Q: The target is a eukaryotic Up-regulated in Daf-2 domain-containing protein. Its sequence is: MKFTAALSAIALALATTCEAVTHRQAQVTVQNNTPNNILSISLVHKYSDNYKNEMQWPILHPGDGSWPLLTADYNTGITTTGRDWWLLTWYSEDLKTQYYTDPNNFRGVFDALDKVAPDAIQAVIGSAAALITSETGPVAAAAAAAAVALAKETTKYMFNSEGTDGFKQHILRSEDANAITNIIINGDGTVTFQSRSGTSSTVYTAKATKLE

The starting minibinder is: SKVFDEIGEAFDMDEDQVQALEAVFELLNHKSPRVKKQAKKIGVGLMKVLLSRHPEAPEKFKKMFKAIIKILESGADVTYEEIVKAMEELLAQ

The predicted pose of the binder on its target:
């Protein structure tokens, strides 16, 4: 009696806790809606404070979407204060410009992008892009993997704080778990976030690189 | 190779980053001089970024990276196996 009642009370308490917040996953792609190749694409997603998802891609040709997709964890619920915050960075094909989403002109993103050895970064991106473009099979795969490894390293500590300063807010809702969210880089200086639940946009900013 | 797992631990790399670094070094065995030249640039660049981002990495690994960078920047025609052996010998000191 007492033991059975205690187990029932524990089970009820666990069920009640789960009703407040629902953990979900959505599939996310980055699309290049510009007339130019873009290189070394990095996407960071923060939710529930400092918890994040990230993915990188070596190159996107005009009209292409990224593969593989990012699986973005997020929370929904009646009492949730959960938020979805995004940062997207990439390089121009000539490597002279780095771009980043910049909804509020936050200098911290610019300063974080400066911390790493710029000449080494440009050498890896440039050499990897050359091999990806001209080669196939294991050579192209190794070059792509190297560009991804670099993009991970350059963004790894960019935003380790609990803050979301400089991030674009685009909230994922329950219906977004059943559809792909598209993050579309446009040639007009905007990035469009397109989910089943709704669409939002931000501007992106250019940072000159020290390419030789 | 086992040395790349040790490198991954020393520089806080995930498994995919370790595999990518090793795959780049495996291209040193490629028959095309152009592919080998680009592989050297990529390998040197990745090691320089890792050195810049990980000042806390063990000194013997940082010294080994600096020595391997000098070998690759010299233009020497080296194989994957020769680089791995050099890495292992430098770490054994």
């Amino acid at each position: 009696m007492k033991f059975t009642a205690a187990l029932s009370a524990i089970a009820l308490a666990l069920a009640t806790t789960c009703e407040a917040v629902t953990h979900r996953q959505a599939q996310v792609t980055v699309q290049n809606n510009t007339p130019n190749n873009i290189l070394s694409i990095s996407l960071v997603h923060k939710y529930s404070d400092n918890y994040k998802n990230e993915m990188q891609w070596p190159i996107l040709h005009p009209g292409d979407g990224s593969w593989p997709l990012l699986t973005a964890d997020y929370n929904t619920g009646i009492t949730t204060t959960g938020r979805d915050w995004w940062l997207l960075t990439w390089y121009s094909e000539d490597l002279k410009t780095q771009y980043y989403t910049d909804p509020n002109n936050f200098r911290g993103v610019f300063d974080a992008l400066d911390k790493v050895a710029p000449d080494a970064i440009q050498a890896v991106i440039g050499s990897a892009a050359a091999l990806i473009t001209s080669e196939t099979g294991p050579v192209a795969a190794a070059a792509a993997a190297a560009a991804v490894a670099l993009a991970k390293e350059t963004t790894k500590y960019m935003f380790n704080s609990e803050g979301t300063d400089g991030f674009k807010q685009h909230i994922l809702r329950s219906e977004d778990a059943n559809a792909i969210t598209n993050i579309i880089i446009n040639g007009d200086g905007t990035v469009t976030f397109q989910s089943r639940s709704g669409t939002s946009s931000t501007v992106y900013t250019a940072k000159a690189t020290k390419l030789e | 190779s086992k040395v790349f797992d040790e490198i991954g631990e020393a520089f806080d790399m995930d498994e995919d980053q370790v595999q990518a670094l090793e795959a780049v070094f495996e291209l040193l065995n490629h028959k095309s001089p152009r592919v080998k030249k680009q592989a050297k640039k990529i390998g040197v660049g990745l090691m320089k970024v890792l050195l810049s981002r990980h000042p806390e990495a063990p000194e013997k690994f940082k010294k080994m990276f600096k020595a391997i960078i000098k070998i690759l920047e010299s233009g020497a025609d080296v194989t994957y196996e020769e680089i791995v052996k050099a890495m292992e010998e430098l770490l054994a000191q």

Where do they meet?

A: On a mostly helical, alanine-rich target surface that also carries the charged Glu135, Lys152 and Glu153. The binder faces it with helices 2 and 3. Residues numbered above 100 are the target's, and the others named here are the binder's. All structures and binding changes are predicted, not measured. Each design is compared with the best so far, the incumbent.

Q: Is the Asp14Ile+Ala20Gly design predicted to be the better binder?

A: No, predicted far worse, with no reliable placement on the target. Asp14, in a loop, forms a salt bridge with target Lys152, and Ala20 on helix 2 rests against Ala145. Isoleucine removes the charge and glycine the methyl group, so either could be responsible.

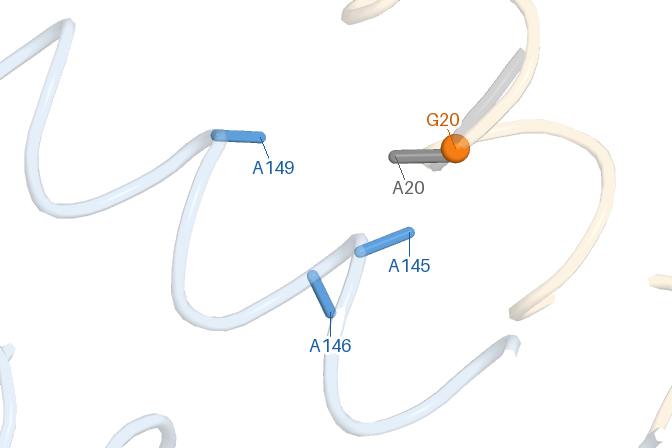
Ala20Gly overlaid on the incumbent's pose, with the old residue gray, the new orange, and target Ala145, Ala146 and Ala149 blue. Throughout, dashed lines are the polar contacts of just the one model drawn; the text counts only contacts that most of the models share.

Q: Is Ile42Thr+Arg53Lys bad news for binding?

A: Yes, very bad news in the prediction, which finds no convincing pose. On helix 3, Ile42 covers target Ser127 and Ala128, while Arg53 lies against Val116, Glu153 and Tyr157. Both replacements are smaller and may loosen that packing.

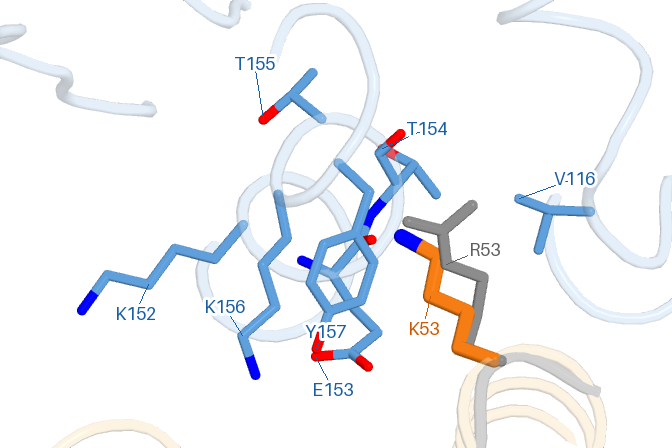
Arg53Lys overlaid on the incumbent's pose, near target Val116, Glu153 and Tyr157.

Q: Would Gln17Asp+Gly45Val leave binding unaffected?

A: No, predicted binding drops sharply, and the pose becomes uncertain. Gln17 on helix 2 hydrogen-bonds to target Glu153 and the Ala149 backbone, whereas aspartate could repel Glu153. Valine may also crowd helix 3 where Gly45 grazes Ala120 and Val124.

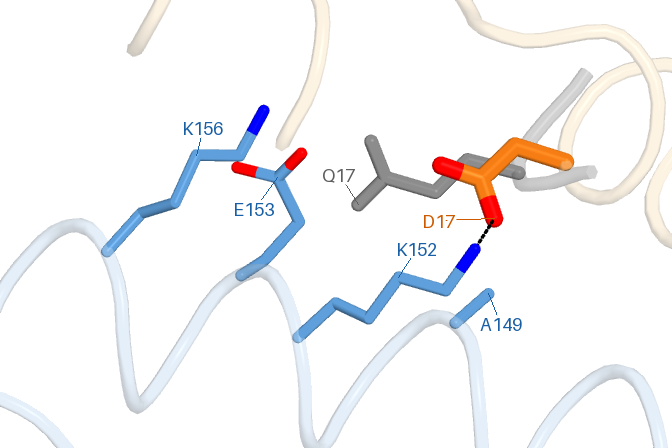
Gln17Asp with target Ala149, Lys152 and Glu153.

Q: Is Gly45Lys+Leu50Phe predicted to bind better?

A: No, predicted worse. Lys45 reaches target Val124, and Phe50, further along helix 3, touches Glu153 as leucine does. But other binder residues lose contact with Ser127 and Ala120, suggesting that the added bulk displaces the helix.

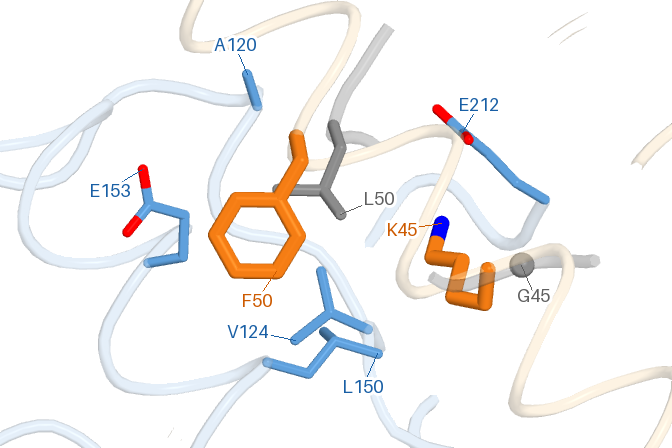
Gly45Lys+Leu50Phe with target Ala120, Val124 and Glu153.

Q: Does Leu46Arg+Leu50His harm binding?

A: Yes, the predicted harm is large, and no dependable pose emerges. Leu46 on helix 3 sits against target Val124 and Leu150, a nonpolar patch that probably resists arginine's charge. Histidine's effect beside Glu153 cannot be separated out.

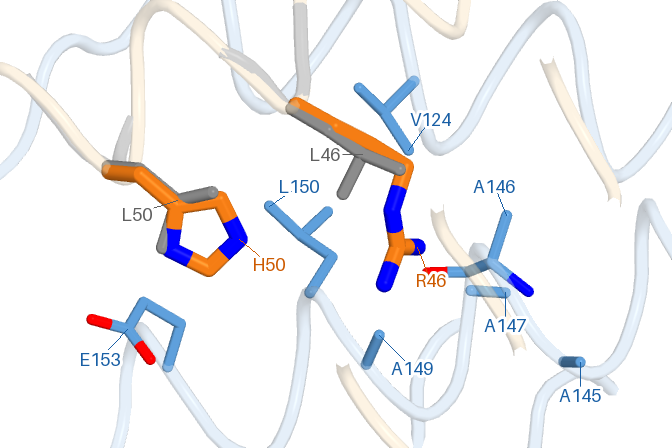
Leu46Arg+Leu50His overlaid on the incumbent's pose, near target Val124, Leu150 and Glu153.

Q: Is it true that Glu15Lys+Ala23Val would leave binding unchanged?

A: No, predicted binding rises, making this the incumbent. Both edits are on helix 2. Val23 keeps alanine's contact with target Ala142 and may fill the space better. Position 15 has no lasting target contact either way, though its charge reversal could contribute.

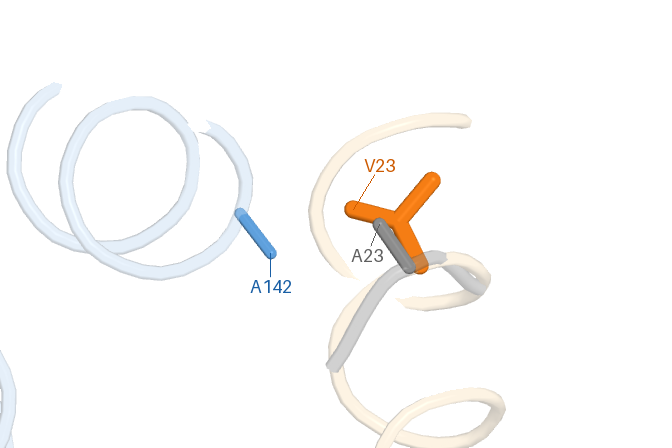
Ala23Val with target Ala142.

Q: Is Gln17Glu+Ala20Lys expected to be the better binder?

A: No, it is expected to be far worse, and cannot be placed reliably. Glutamate lacks the amide hydrogens that Gln17 can offer target Ala149 and Glu153. Lysine is probably too long for Ala20's spot against Ala145.

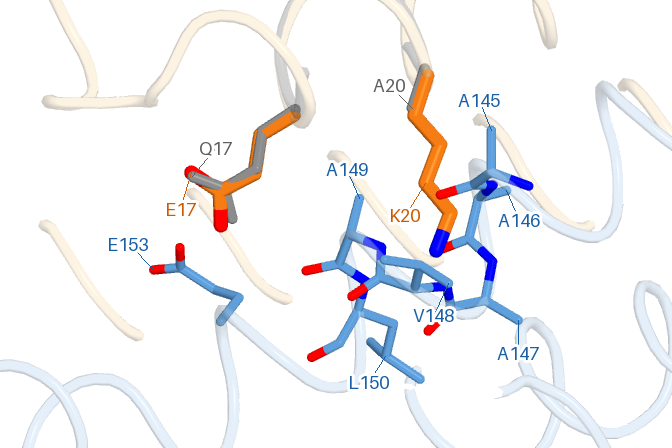
Gln17Glu+Ala20Lys overlaid on the incumbent's pose, near target Ala145, Ala149 and Glu153.

Q: Is Arg34Lys+Val35Glu bad for binding?

A: Yes, predicted binding is much weaker, with no trustworthy pose. On helix 3, Arg34 hydrogen-bonds to target Ser134 and pairs with Glu135, while Val35 leans on Glu135 and Val139. Glutamate at 35 would plausibly put like charges together.

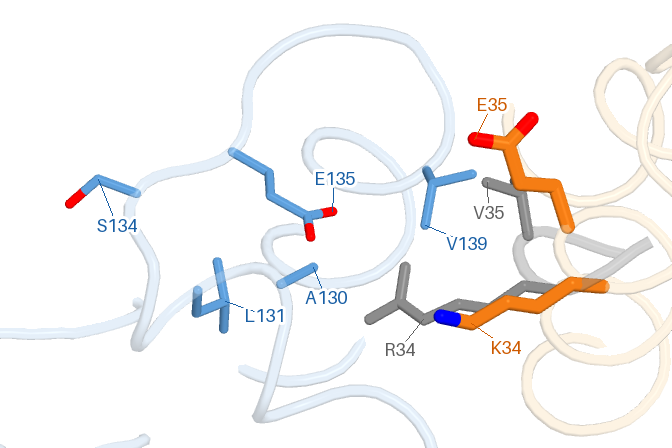
Arg34Lys+Val35Glu with target Ser134, Glu135 and Val139.

Q: Would Leu50Lys+Ser52Ala leave binding as it is?

A: No, predicted binding rises, and both edits carry forward. Lys50 still lies against target Glu153 and adds a salt bridge to it, a likely source of the gain. Ala52 on helix 3, like serine, only brushes Val116 and Ala117. The gain comes despite binder Asp12 and His54 losing hydrogen bonds to the target.

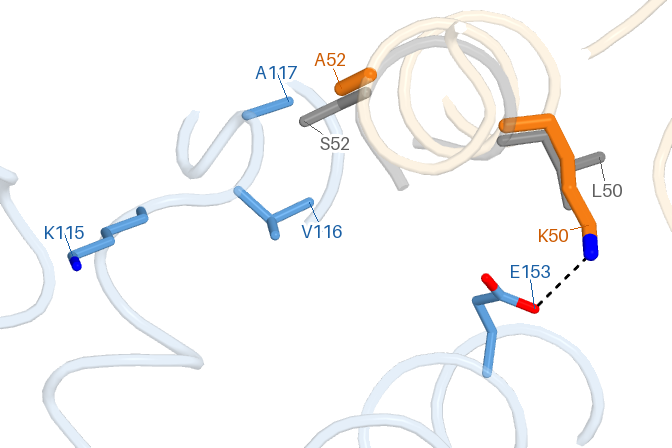
Leu50Lys+Ser52Ala with target Val116, Ala117 and Glu153.

Q: Is Arg34Met+Val49Ile predicted to beat the incumbent?

A: No, predicted far worse. Met34 touches target Leu131 but gives up arginine's bonds to Ser134 and Glu135. Ile49 on helix 3 keeps Ala120 and trades Leu150 for Ile121. The lost polar bonds may outweigh contacts gained elsewhere, though neither edit is isolated.

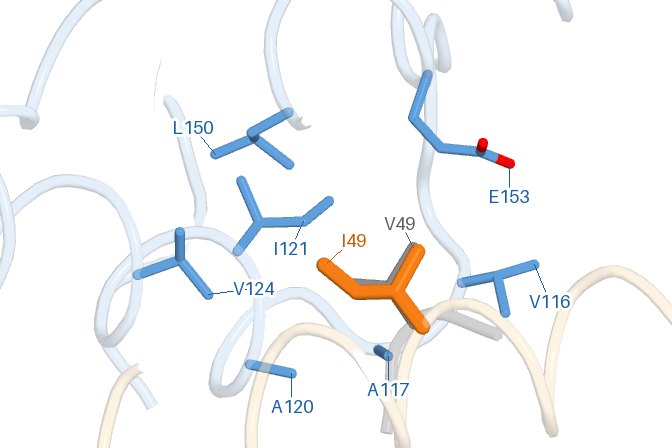
Val49Ile with target Ala120, Ile121 and Leu150.

Q: Is Gln38Tyr+Arg53Leu bad news for binding?

A: No, the prediction is good news, and this becomes the incumbent. Tyr38 on helix 3 loses glutamine's hydrogen bond to target Ser127 but covers Ala130 as well as Ser127 and Leu131. Leu53 keeps Val116 and Tyr157 and touches Glu153, while binder Val49 gains Ile121. Broader nonpolar packing from either edit could explain it.

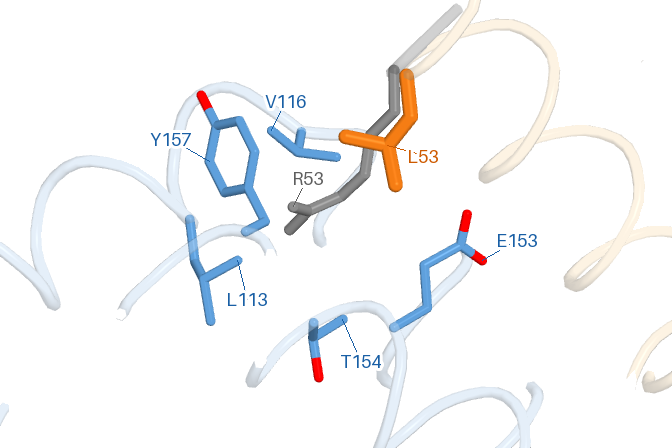
Arg53Leu with target Val116, Glu153 and Tyr157.

Q: Would Leu46Ile+Val49Tyr leave binding unaffected?

A: No, predicted binding drops. Tyr49 reaches further than valine and hydrogen-bonds to target Thr154, but Ile46 hardly meets Val124, leucine's packing partner. Binder Arg34 also loses its salt bridge, and Lys48 and Leu53 lose some packing. The new contacts seem to cost the surrounding fit.

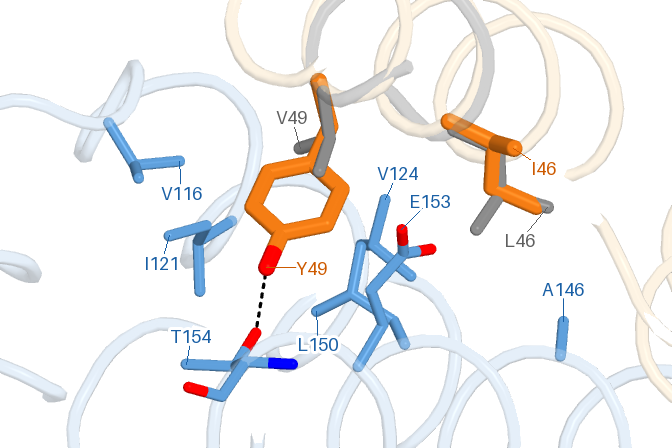
Leu46Ile+Val49Tyr with target Ile121, Val124 and Thr154.

Q: Is Leu27Val+Ile42Thr predicted to be the better binder?

A: No, predicted far worse. Leu27 on helix 2 spans target Val139 and Ala142, but valine reaches only Val139. Thr42 merely skims Ser127 and Ala128, where isoleucine sits snugly. This surface of small side chains probably needs the larger partners.

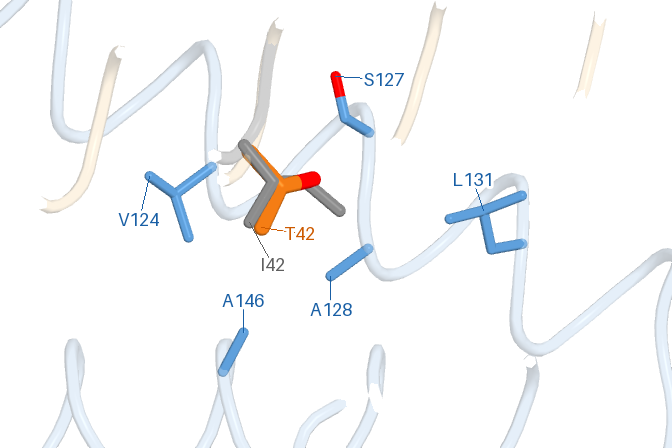
Ile42Thr with target Val124, Ser127 and Ala128.

Q: Does Arg34Lys+Leu53Ser hurt binding?

A: No, it is predicted to be neither good nor bad, so the incumbent stays. Lys34 keeps the hydrogen bond to target Ser134 without the Glu135 salt bridge. Ser53 loses Val116 but hydrogen-bonds to Glu153 and, through a backbone bond, Tyr157, perhaps compensating. Tolerance of Lys34 here suggests Val35Glu is the main problem in their earlier pairing.

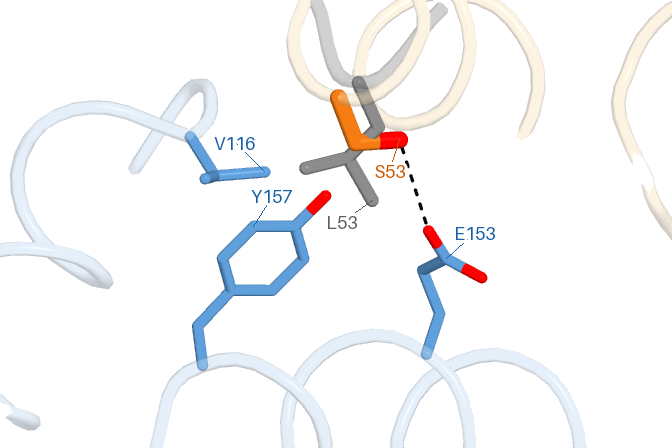
Leu53Ser with target Val116, Glu153 and Tyr157.

Q: Is it true that Leu27Arg+Leu46Val would leave binding unchanged?

A: No, predicted binding falls steeply, leaving no credible pose. Arginine brings charge to where Leu27 meets target Val139 and Ala142, and valine may fall short of Leu46's partner, Val124.

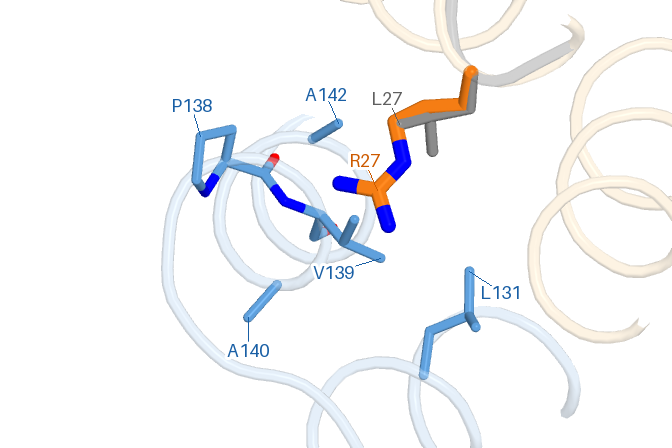
Leu27Arg overlaid on the incumbent's pose, near target Val139 and Ala142.

Q: Which design is best overall?

A: The one carrying Glu15Lys+Ala23Val+Gln38Tyr+Leu50Lys+Ser52Ala+Arg53Leu. It is predicted to bind far better than the start, with a confidently modelled interface. Its sequence is: SKVFDEIGEAFDMDKDQVQALEVVFELLNHKSPRVKKYAKKIGVGLMKVKLALHPEAPEKFKKMFKAIIKILESGADVTYEEIVKAMEELLAQ

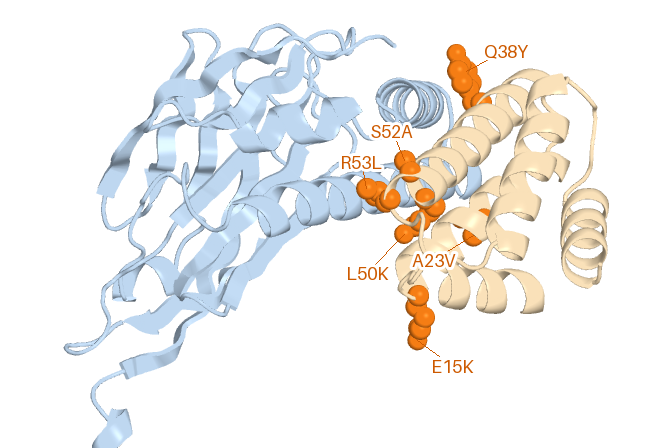
The final complex, with the target pale blue, the binder pale orange and the changed side chains as orange spheres.

Q: What does this target want from a binder?

A: The predictions favor a closely fitted nonpolar core. On binder helix 2, that means a small Ala20 against target Ala145, with Val23 and Leu27 around Ala142. On helix 3, it means Val35, Tyr38, Ile42, Leu46 and Val49 covering the target from Val139 back to Ala120. Position 53 takes leucine, though serine appears tolerable.

Around that core they favor complementary charges: binder Asp14 with target Lys152, Lys50 with Glu153, and a basic residue at 34 near Ser134 and Glu135. They disfavor designs that put charge into the core, acids at 17 or bulk at 45, that shorten 27, 42 or 46, or that enlarge 49. Because the edits come in pairs, each single-position preference remains an inference.